# Side-chain choices in a minibinder against an HTH domain protein

An isoleucine on a strand of the target, an HTH domain protein, is the landmark of this site, with two helices of a 74-residue minibinder resting against it. Every structure and binding outcome here is computed, not measured.

Target sequence: MGGRPPDTTDREILVLFRDADDPVLSTSDIADQLSYSLQGTLSRLTTLEQEKVLDSRKIGNAKAWWLTDAGQRFLEDTDADFATDLENS

Starting binder: SPDEEIKELLQRMMEEILERMKREGASKELVEEWEDAIEVMRKLAARGVSARRPARAYRVLARLAREALEALRQ

Structure prediction before any mutation:
Amino acid sequence: MGGRPPDTTDREILVLFRDADDPVLSTSDIADQLSYSLQGTLSRLTTLEQEKVLDSRKIGNAKAWWLTDAGQRFLEDTDADFATDLENS
Amino acid sequence: SPDEEIKELLQRMMEEILERMKREGASKELVEEWEDAIEVMRKLAARGVSARRPARAYRVLARLAREALEALRQ
């Protein structure tokens, strides 16, 4: 409900994978952590897979998801931008 | 090393799930999906030294496999 921007939300999803104890999460695991519907979560994760920052594999009626190398680099690049801003302050 | 022993155990446990799927009549599709999951696990285990992340991934993957096997019984 808050005023978080859409790009922050995508990054928040990727951060869940980076910071989670579990490097692989199912669609329902992510939906539970975000308090999103299953269908809405699947839609967001599919978009991130199309952007090549996540991969998935079907296992029966479920999907398992994980960060790609590109997703990991995306997070590292945005962290470096934050660190550069702090250094310049 | 203990991490390498744990990684080898995780791989064996993944393969035992594969054999159970075959015994319980899992479809060719489910068997192939699990074979792919075994490969995902190998790649994850190769990314670092610690067995902690592969062990955590195994926990999630094994849960999904159990759910798929339970669906066969219904």

That isoleucine, target I59, meets binder E33 and W34 on helix 2 and L64 on helix 3. A target loop, D21 through V24, offers acids to the arginines of helix 3 and a nonpolar surface to binder L44, A57 and V60. Each round mutates the template, meaning the best design so far, and is judged against it.

## Round 1: D3E

Predicted affinity for D3E: severely compromised. Binder D3, on helix 1, has no steady target contact, yet lengthening it by one methylene leaves the complex without a reliable model. The contacts do not explain this.

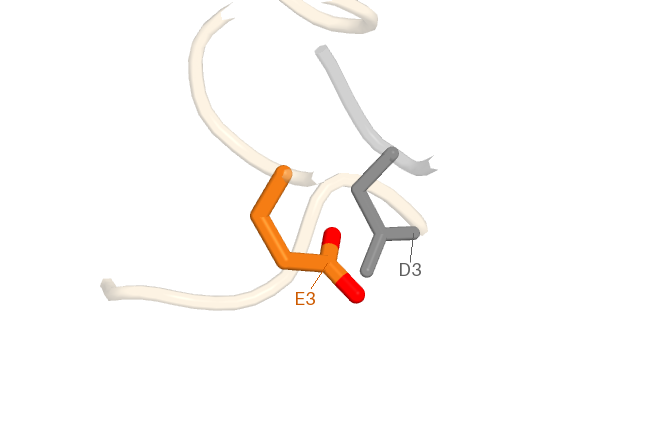
D3E, with the old side chain gray and the new one orange; target residues, blue in close-ups, are too distant to appear. In every panel, a dashed line is a polar contact in that particular model; a bond that most other predictions lack is treated as absent in the text.

## Round 2: R59Y

Swapping in R59Y is expected to leave an about equally good binder. The helix 3 arginine forms a salt bridge with target D22, while tyrosine finds no lasting partner. That bridge seems dispensable, perhaps because binder R56 also pairs with D22. The template stays.

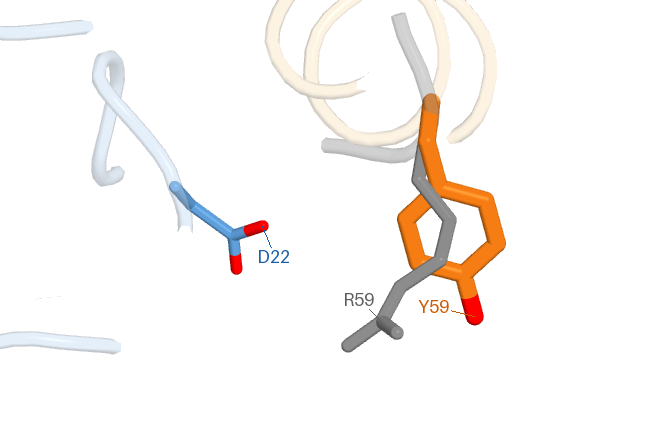
R59Y beside target D22.

## Round 3: L64Y

The L64Y variant is predicted to bind far worse. Binder L64 nestles among target S26, I59, A62 and A64, and with tyrosine no dependable binding arrangement emerges. The pocket probably cannot accommodate a long, rigid ring with a polar tip.

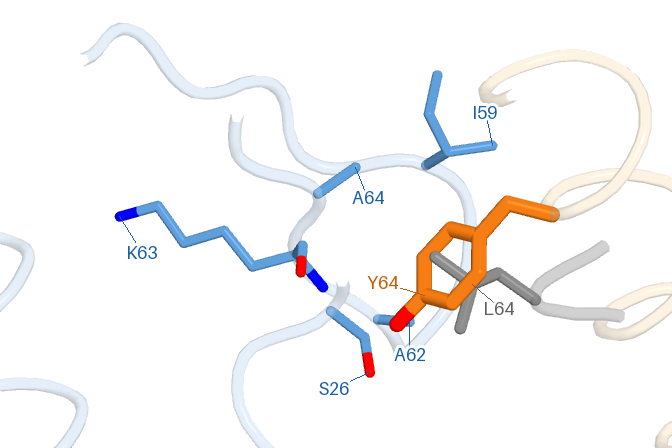
L64Y among target S26, I59, A62, K63 and A64.

## Round 4: D36E+R47K

Under D36E+R47K, modelled affinity goes up. Both helix 2 mutations preserve charge and partners: binder E36 lies against target R57 and forms a salt bridge with it, and binder K47 takes over the bridge to target D69. The altered reach may suit these pairings, but neither mutation can be credited from this round. Both enter the template.

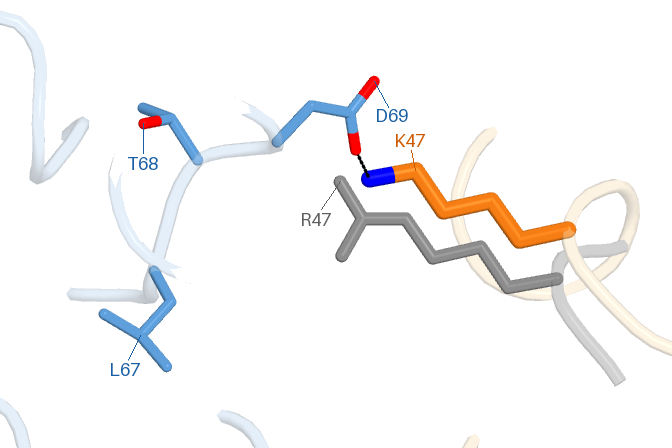
R47K near target L67, T68 and D69.

## Round 5: M13Q

Computed affinity for M13Q: improved. Neither methionine nor glutamine at this helix 1 position steadily touches the target, so the contacts offer no explanation, though an indirect effect on the binder's fold is possible. Q13 is carried forward.

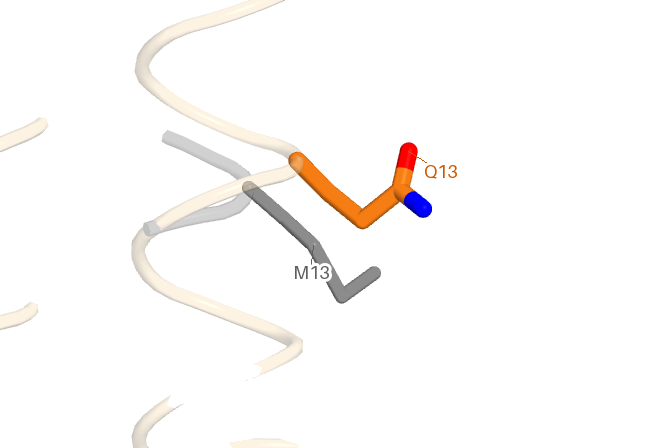
M13Q, with no target residue near enough to draw.

## Round 6: E33N

Introducing E33N yields a stronger predicted binder. The glutamate lies against target K58 and I59, pairs with the K58 charge and hydrogen-bonds to the G60 backbone. Asparagine instead rests on target R57 and K58 and hydrogen-bonds to the K58 backbone. A short amide, able to donate and accept hydrogen bonds, plausibly suits the exposed backbone of a strand.

Elsewhere, binder L30 gains contact with target I59, and binder R52 with target D21. The salt bridge from binder E29 to target K58 goes, as does the packing of binder R56 and A57 against target D22 and P23, respectively. N33 joins the template.

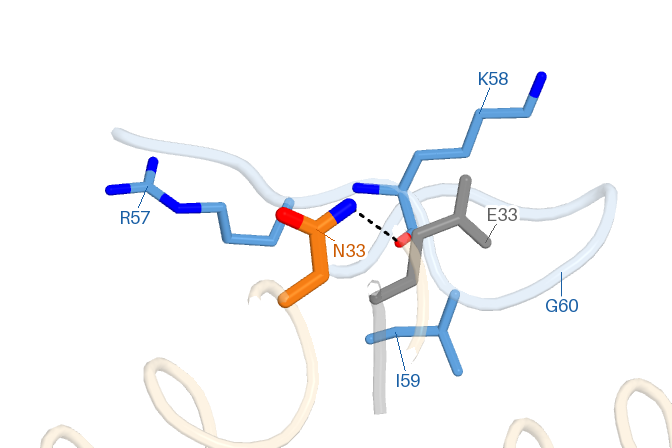
E33N alongside target R57, K58, I59 and G60.

## Round 7: E29G+L64I

The E29G+L64I variant is modelled to bind about the same. Binder E29, on helix 2, now only grazes target K58, so glycine gives up little. Binder I64 keeps target I59 and A62 but loses S26 and A64, suggesting that a similarly sized aliphatic residue is adequate here. Neither mutation is kept.

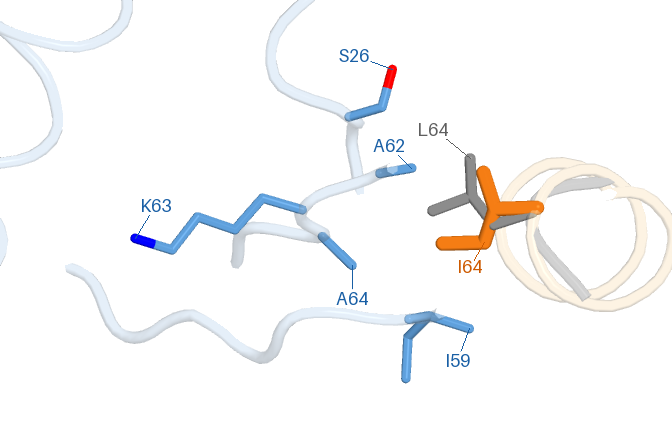
L64I among target S26, I59, A62, K63 and A64.

## Round 8: A57F+A68S

Under A57F+A68S, predicted affinity drops sharply. On helix 3, binder A57 sits against target V24, while binder A68 only brushes target I59 and G60. The variant cannot be placed on the target with confidence. Crowding of the loop by phenylalanine is a likely cause, though the two mutations are not separated.

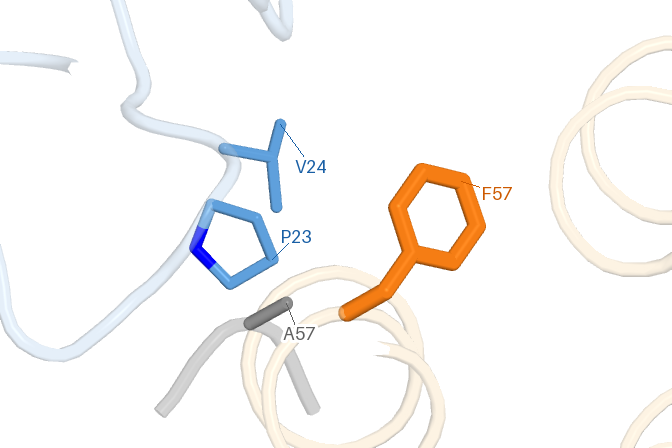
A57F facing target P23 and V24.

## Round 9: E29D+A65F

Expected affinity for E29D+A65F: heavily compromised. Binder D29 loses a marginal contact with target K58, and F65 on helix 3 only skims target I59, as the alanine does. Contacts shift at the target loop, where D21 loses its packing with binder R52 and its salt bridge with binder R53. The added ring may displace helix 3, but either mutation could contribute.

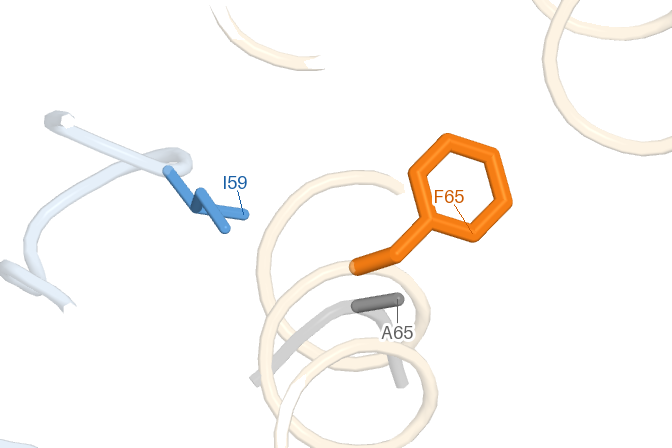
A65F near target I59.

## Round 10: N33L+A71E

Swapping in N33L+A71E is predicted to leave a much weaker binder. Leucine's side chain cannot reproduce the hydrogen bond from binder N33 to the target K58 backbone, and no trustworthy complex results. Binder A71, on helix 3, has no regular target contact, which points toward position 33 without proving it responsible.

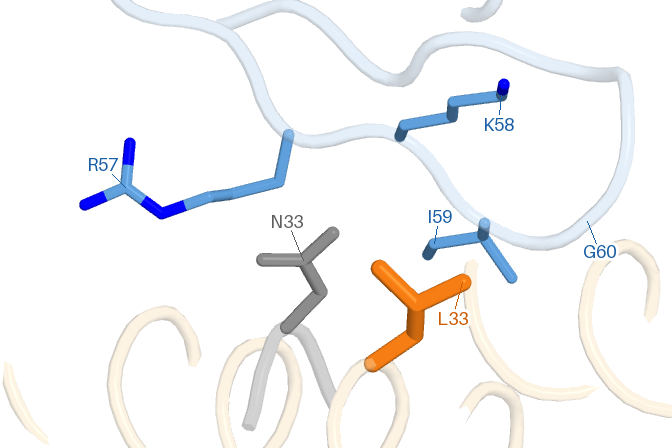
N33L alongside target R57, K58, I59 and G60.

## Round 11: A57K

The A57K variant is computed to bind far worse. Alanine's packing against target V24 gives way to glancing contacts with target D21, D22 and P23. Binder R59 and V60 pick up contacts with D22, but binder R52 loses target D21 and binder R53 loses target P23. Lysine forms no salt bridge despite the nearby acids, so limited space appears to matter more than charge.

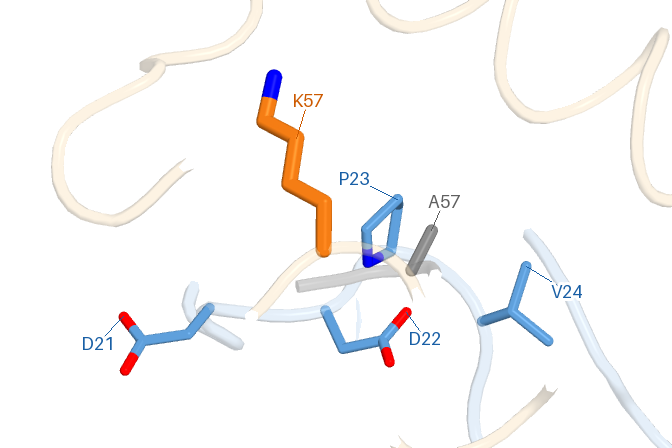
A57K beside target D21, D22, P23 and V24.

## Round 12: R53D+A68S

Under R53D+A68S, modelled affinity goes down. Binder R53 hydrogen-bonds to the target F17 backbone, pairs with D21 and lies against P23. Aspartate hardly reaches the latter two and may be repelled by D21. Binder S68 just brushes target N61. The whole binder shifts, and its N33 trades the target K58 backbone for that of G60. Charge reversal is the likelier cause, although it is not tested alone.

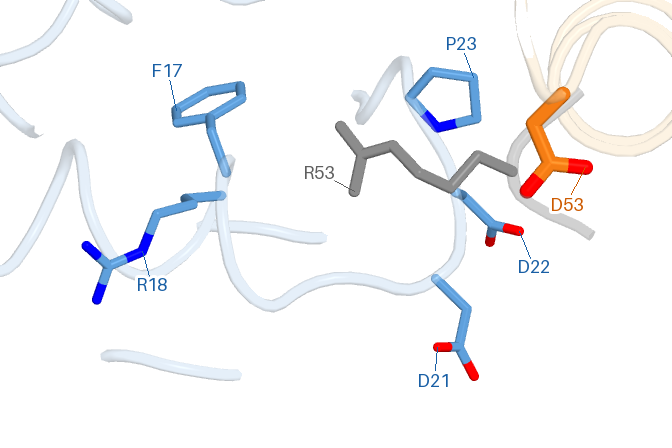
R53D near target F17, R18, D21, D22 and P23.

## Round 13: P2I+E36D

Predicted affinity for P2I+E36D: essentially unaltered. Binder position 2, on helix 1, makes no steady target contact with either residue. In the current template, binder E36 lies against target R57 without a salt bridge, and aspartate adds one to no evident benefit. The template stands.

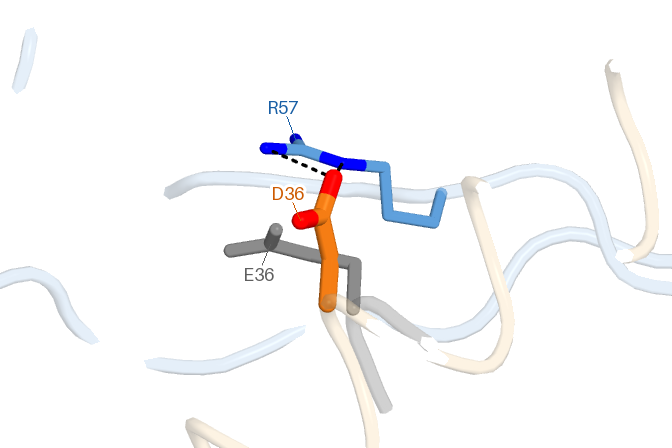
E36D beside target R57.

## Round 14: R52L

Introducing R52L is expected to give a comparable binder. Arginine's packing and salt bridge with target D21 dwindle to a faint touch with leucine. Binder R53 and R56 also engage that aspartate, which may make R52 redundant. The mutation is not adopted.

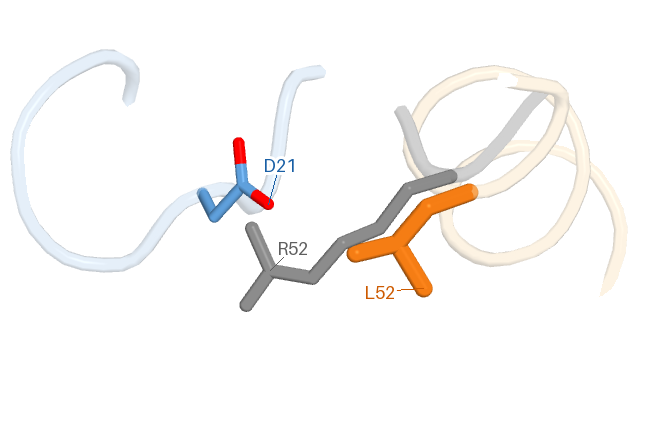
R52L beside target D21.

## Round 15: R56Y

The R56Y variant is predicted to bind about as well as the template. Tyrosine stays against target D21 but gives up arginine's hydrogen bond to the D21 backbone and its salt bridge with target D22. Covering the loop may be sufficient at this position. The template keeps R56.

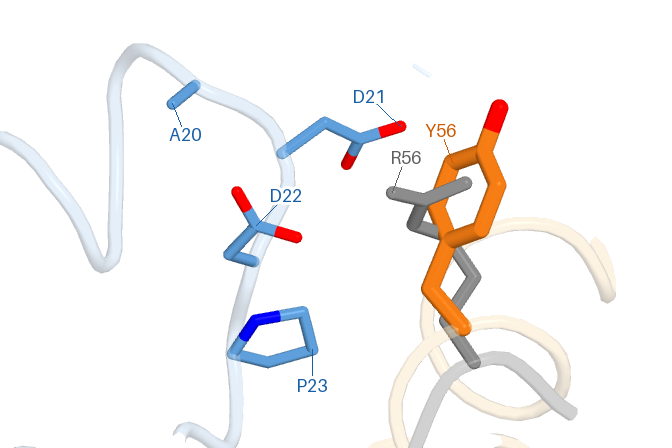
R56Y near target A20, D21, D22 and P23.

## Round 16: R53N+A57Y

Under R53N+A57Y, computed affinity falls steeply. The pair removes the arginine that holds target F17, D21 and P23 and puts a large ring where alanine meets target V24. No credible binding mode is found. Either change could be responsible, and crowding would fit the other enlargements of binder A57.

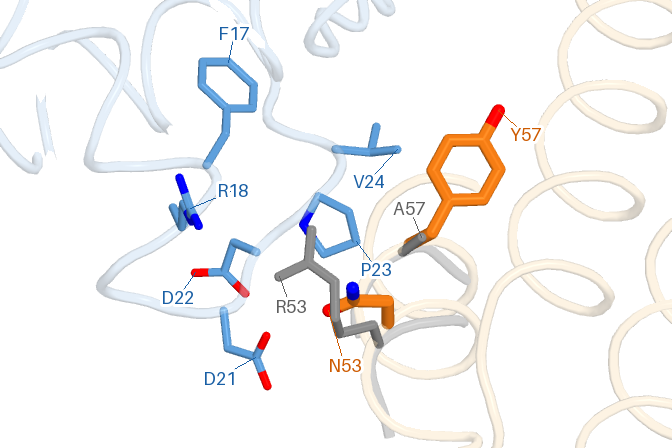
R53N+A57Y laid onto the template's pose, with target F17, R18 and D21 through V24.

## Round 17: E36D

Modelled affinity for E36D alone: effectively unchanged. Aspartate again keeps the packing against target R57 and adds a salt bridge. Either acid seems to serve, which hints that R47K matters more in round 4, although the template has changed since then. E36 remains.

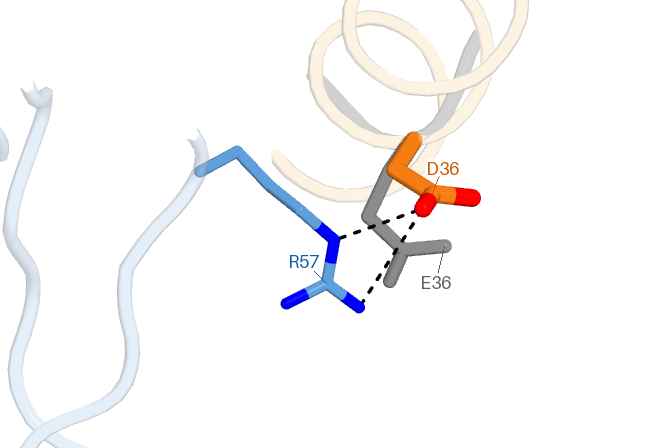
E36D next to target R57.

## Round 18: N33F+L61V

Swapping in N33F+L61V leaves a far weaker predicted binder. Phenylalanine lacks the amide that bonds to the target K58 backbone, and valine shortens a helix 3 side chain that rests on target V24. The variant's position on the target is uncertain, and the loss cannot be assigned to one mutation.

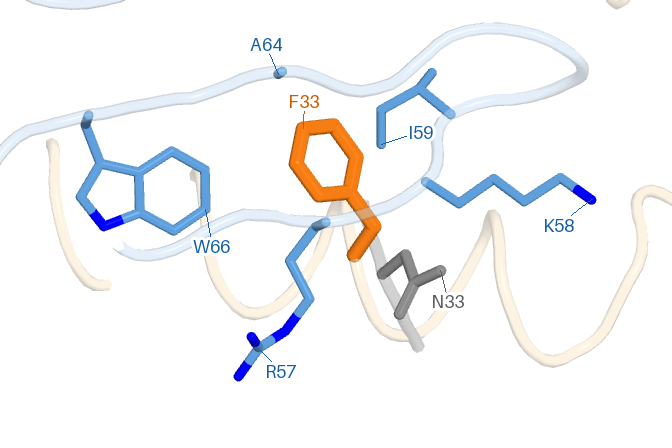
N33F laid onto the template's pose, with target R57, K58, I59, A64 and W66.

## Round 19: K47F+R56A

The K47F+R56A variant is expected to bind much worse. Binder K47 only grazes target D69 in this template, as does phenylalanine. Binder A56 touches target D22 but loses the salt bridge to it and the contacts with target D21, which also loses its bridge to binder R53. Since tyrosine is tolerated at position 56, lost bulk is a plausible cause, but K47F may share the responsibility.

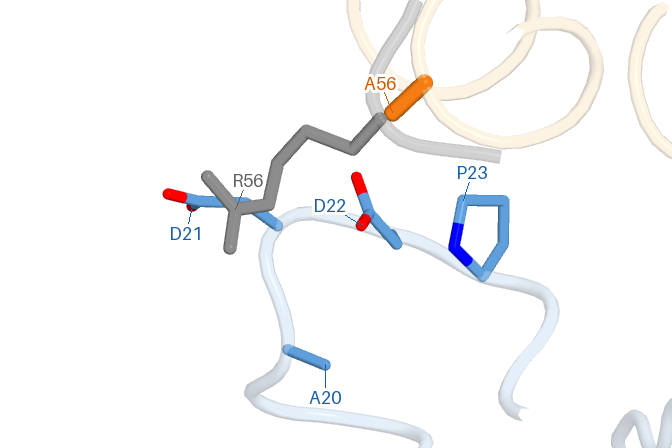
R56A near target A20, D21, D22 and P23.

## The best design: M13Q+E33N+D36E+R47K

The template set in round 6 ranks highest in the series. Its interface is modelled with confidence, and it is predicted to bind far better than the starting binder.

Final sequence: SPDEEIKELLQRQMEEILERMKREGASKELVENWEEAIEVMRKLAAKGVSARRPARAYRVLARLAREALEALRQ

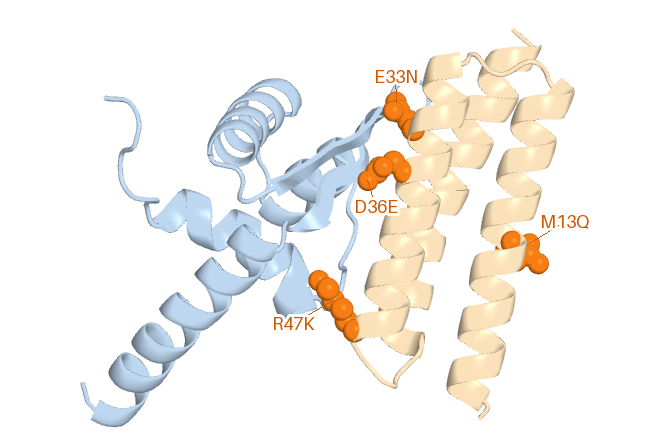
The final complex, with the target pale blue, the binder pale orange and side chains that differ from the start as orange spheres.

## What this target wants from a binder

The predictions favor a nonpolar core, with binder L30, W34 and L64 around target I59, binder V40 on target W66, and binder L44, A57, V60 and L61 over target P23 through L25. Position 57 does best as alanine, and position 64 suits leucine or isoleucine.

Around that core, they favor asparagine at binder position 33 to bond with the target strand's backbone, and arginine at 53 to hold the acidic loop. Position 56 accepts a large side chain, arginine or tyrosine, and position 36 takes either acid opposite target R57. Binder Q13 and K47 are worth keeping, though their contacts do not show why. The salt bridges from binder R52 and R59 each appear expendable, while that from binder R63 to target D29 is untested.

The predictions argue most directly against lysine at binder position 57, tyrosine at 64 and, for no visible reason, glutamate at 3. From paired mutations only, they also discourage aromatic rings at 57 or 65, hydrophobic residues at 33, and short replacements at 53 or 56.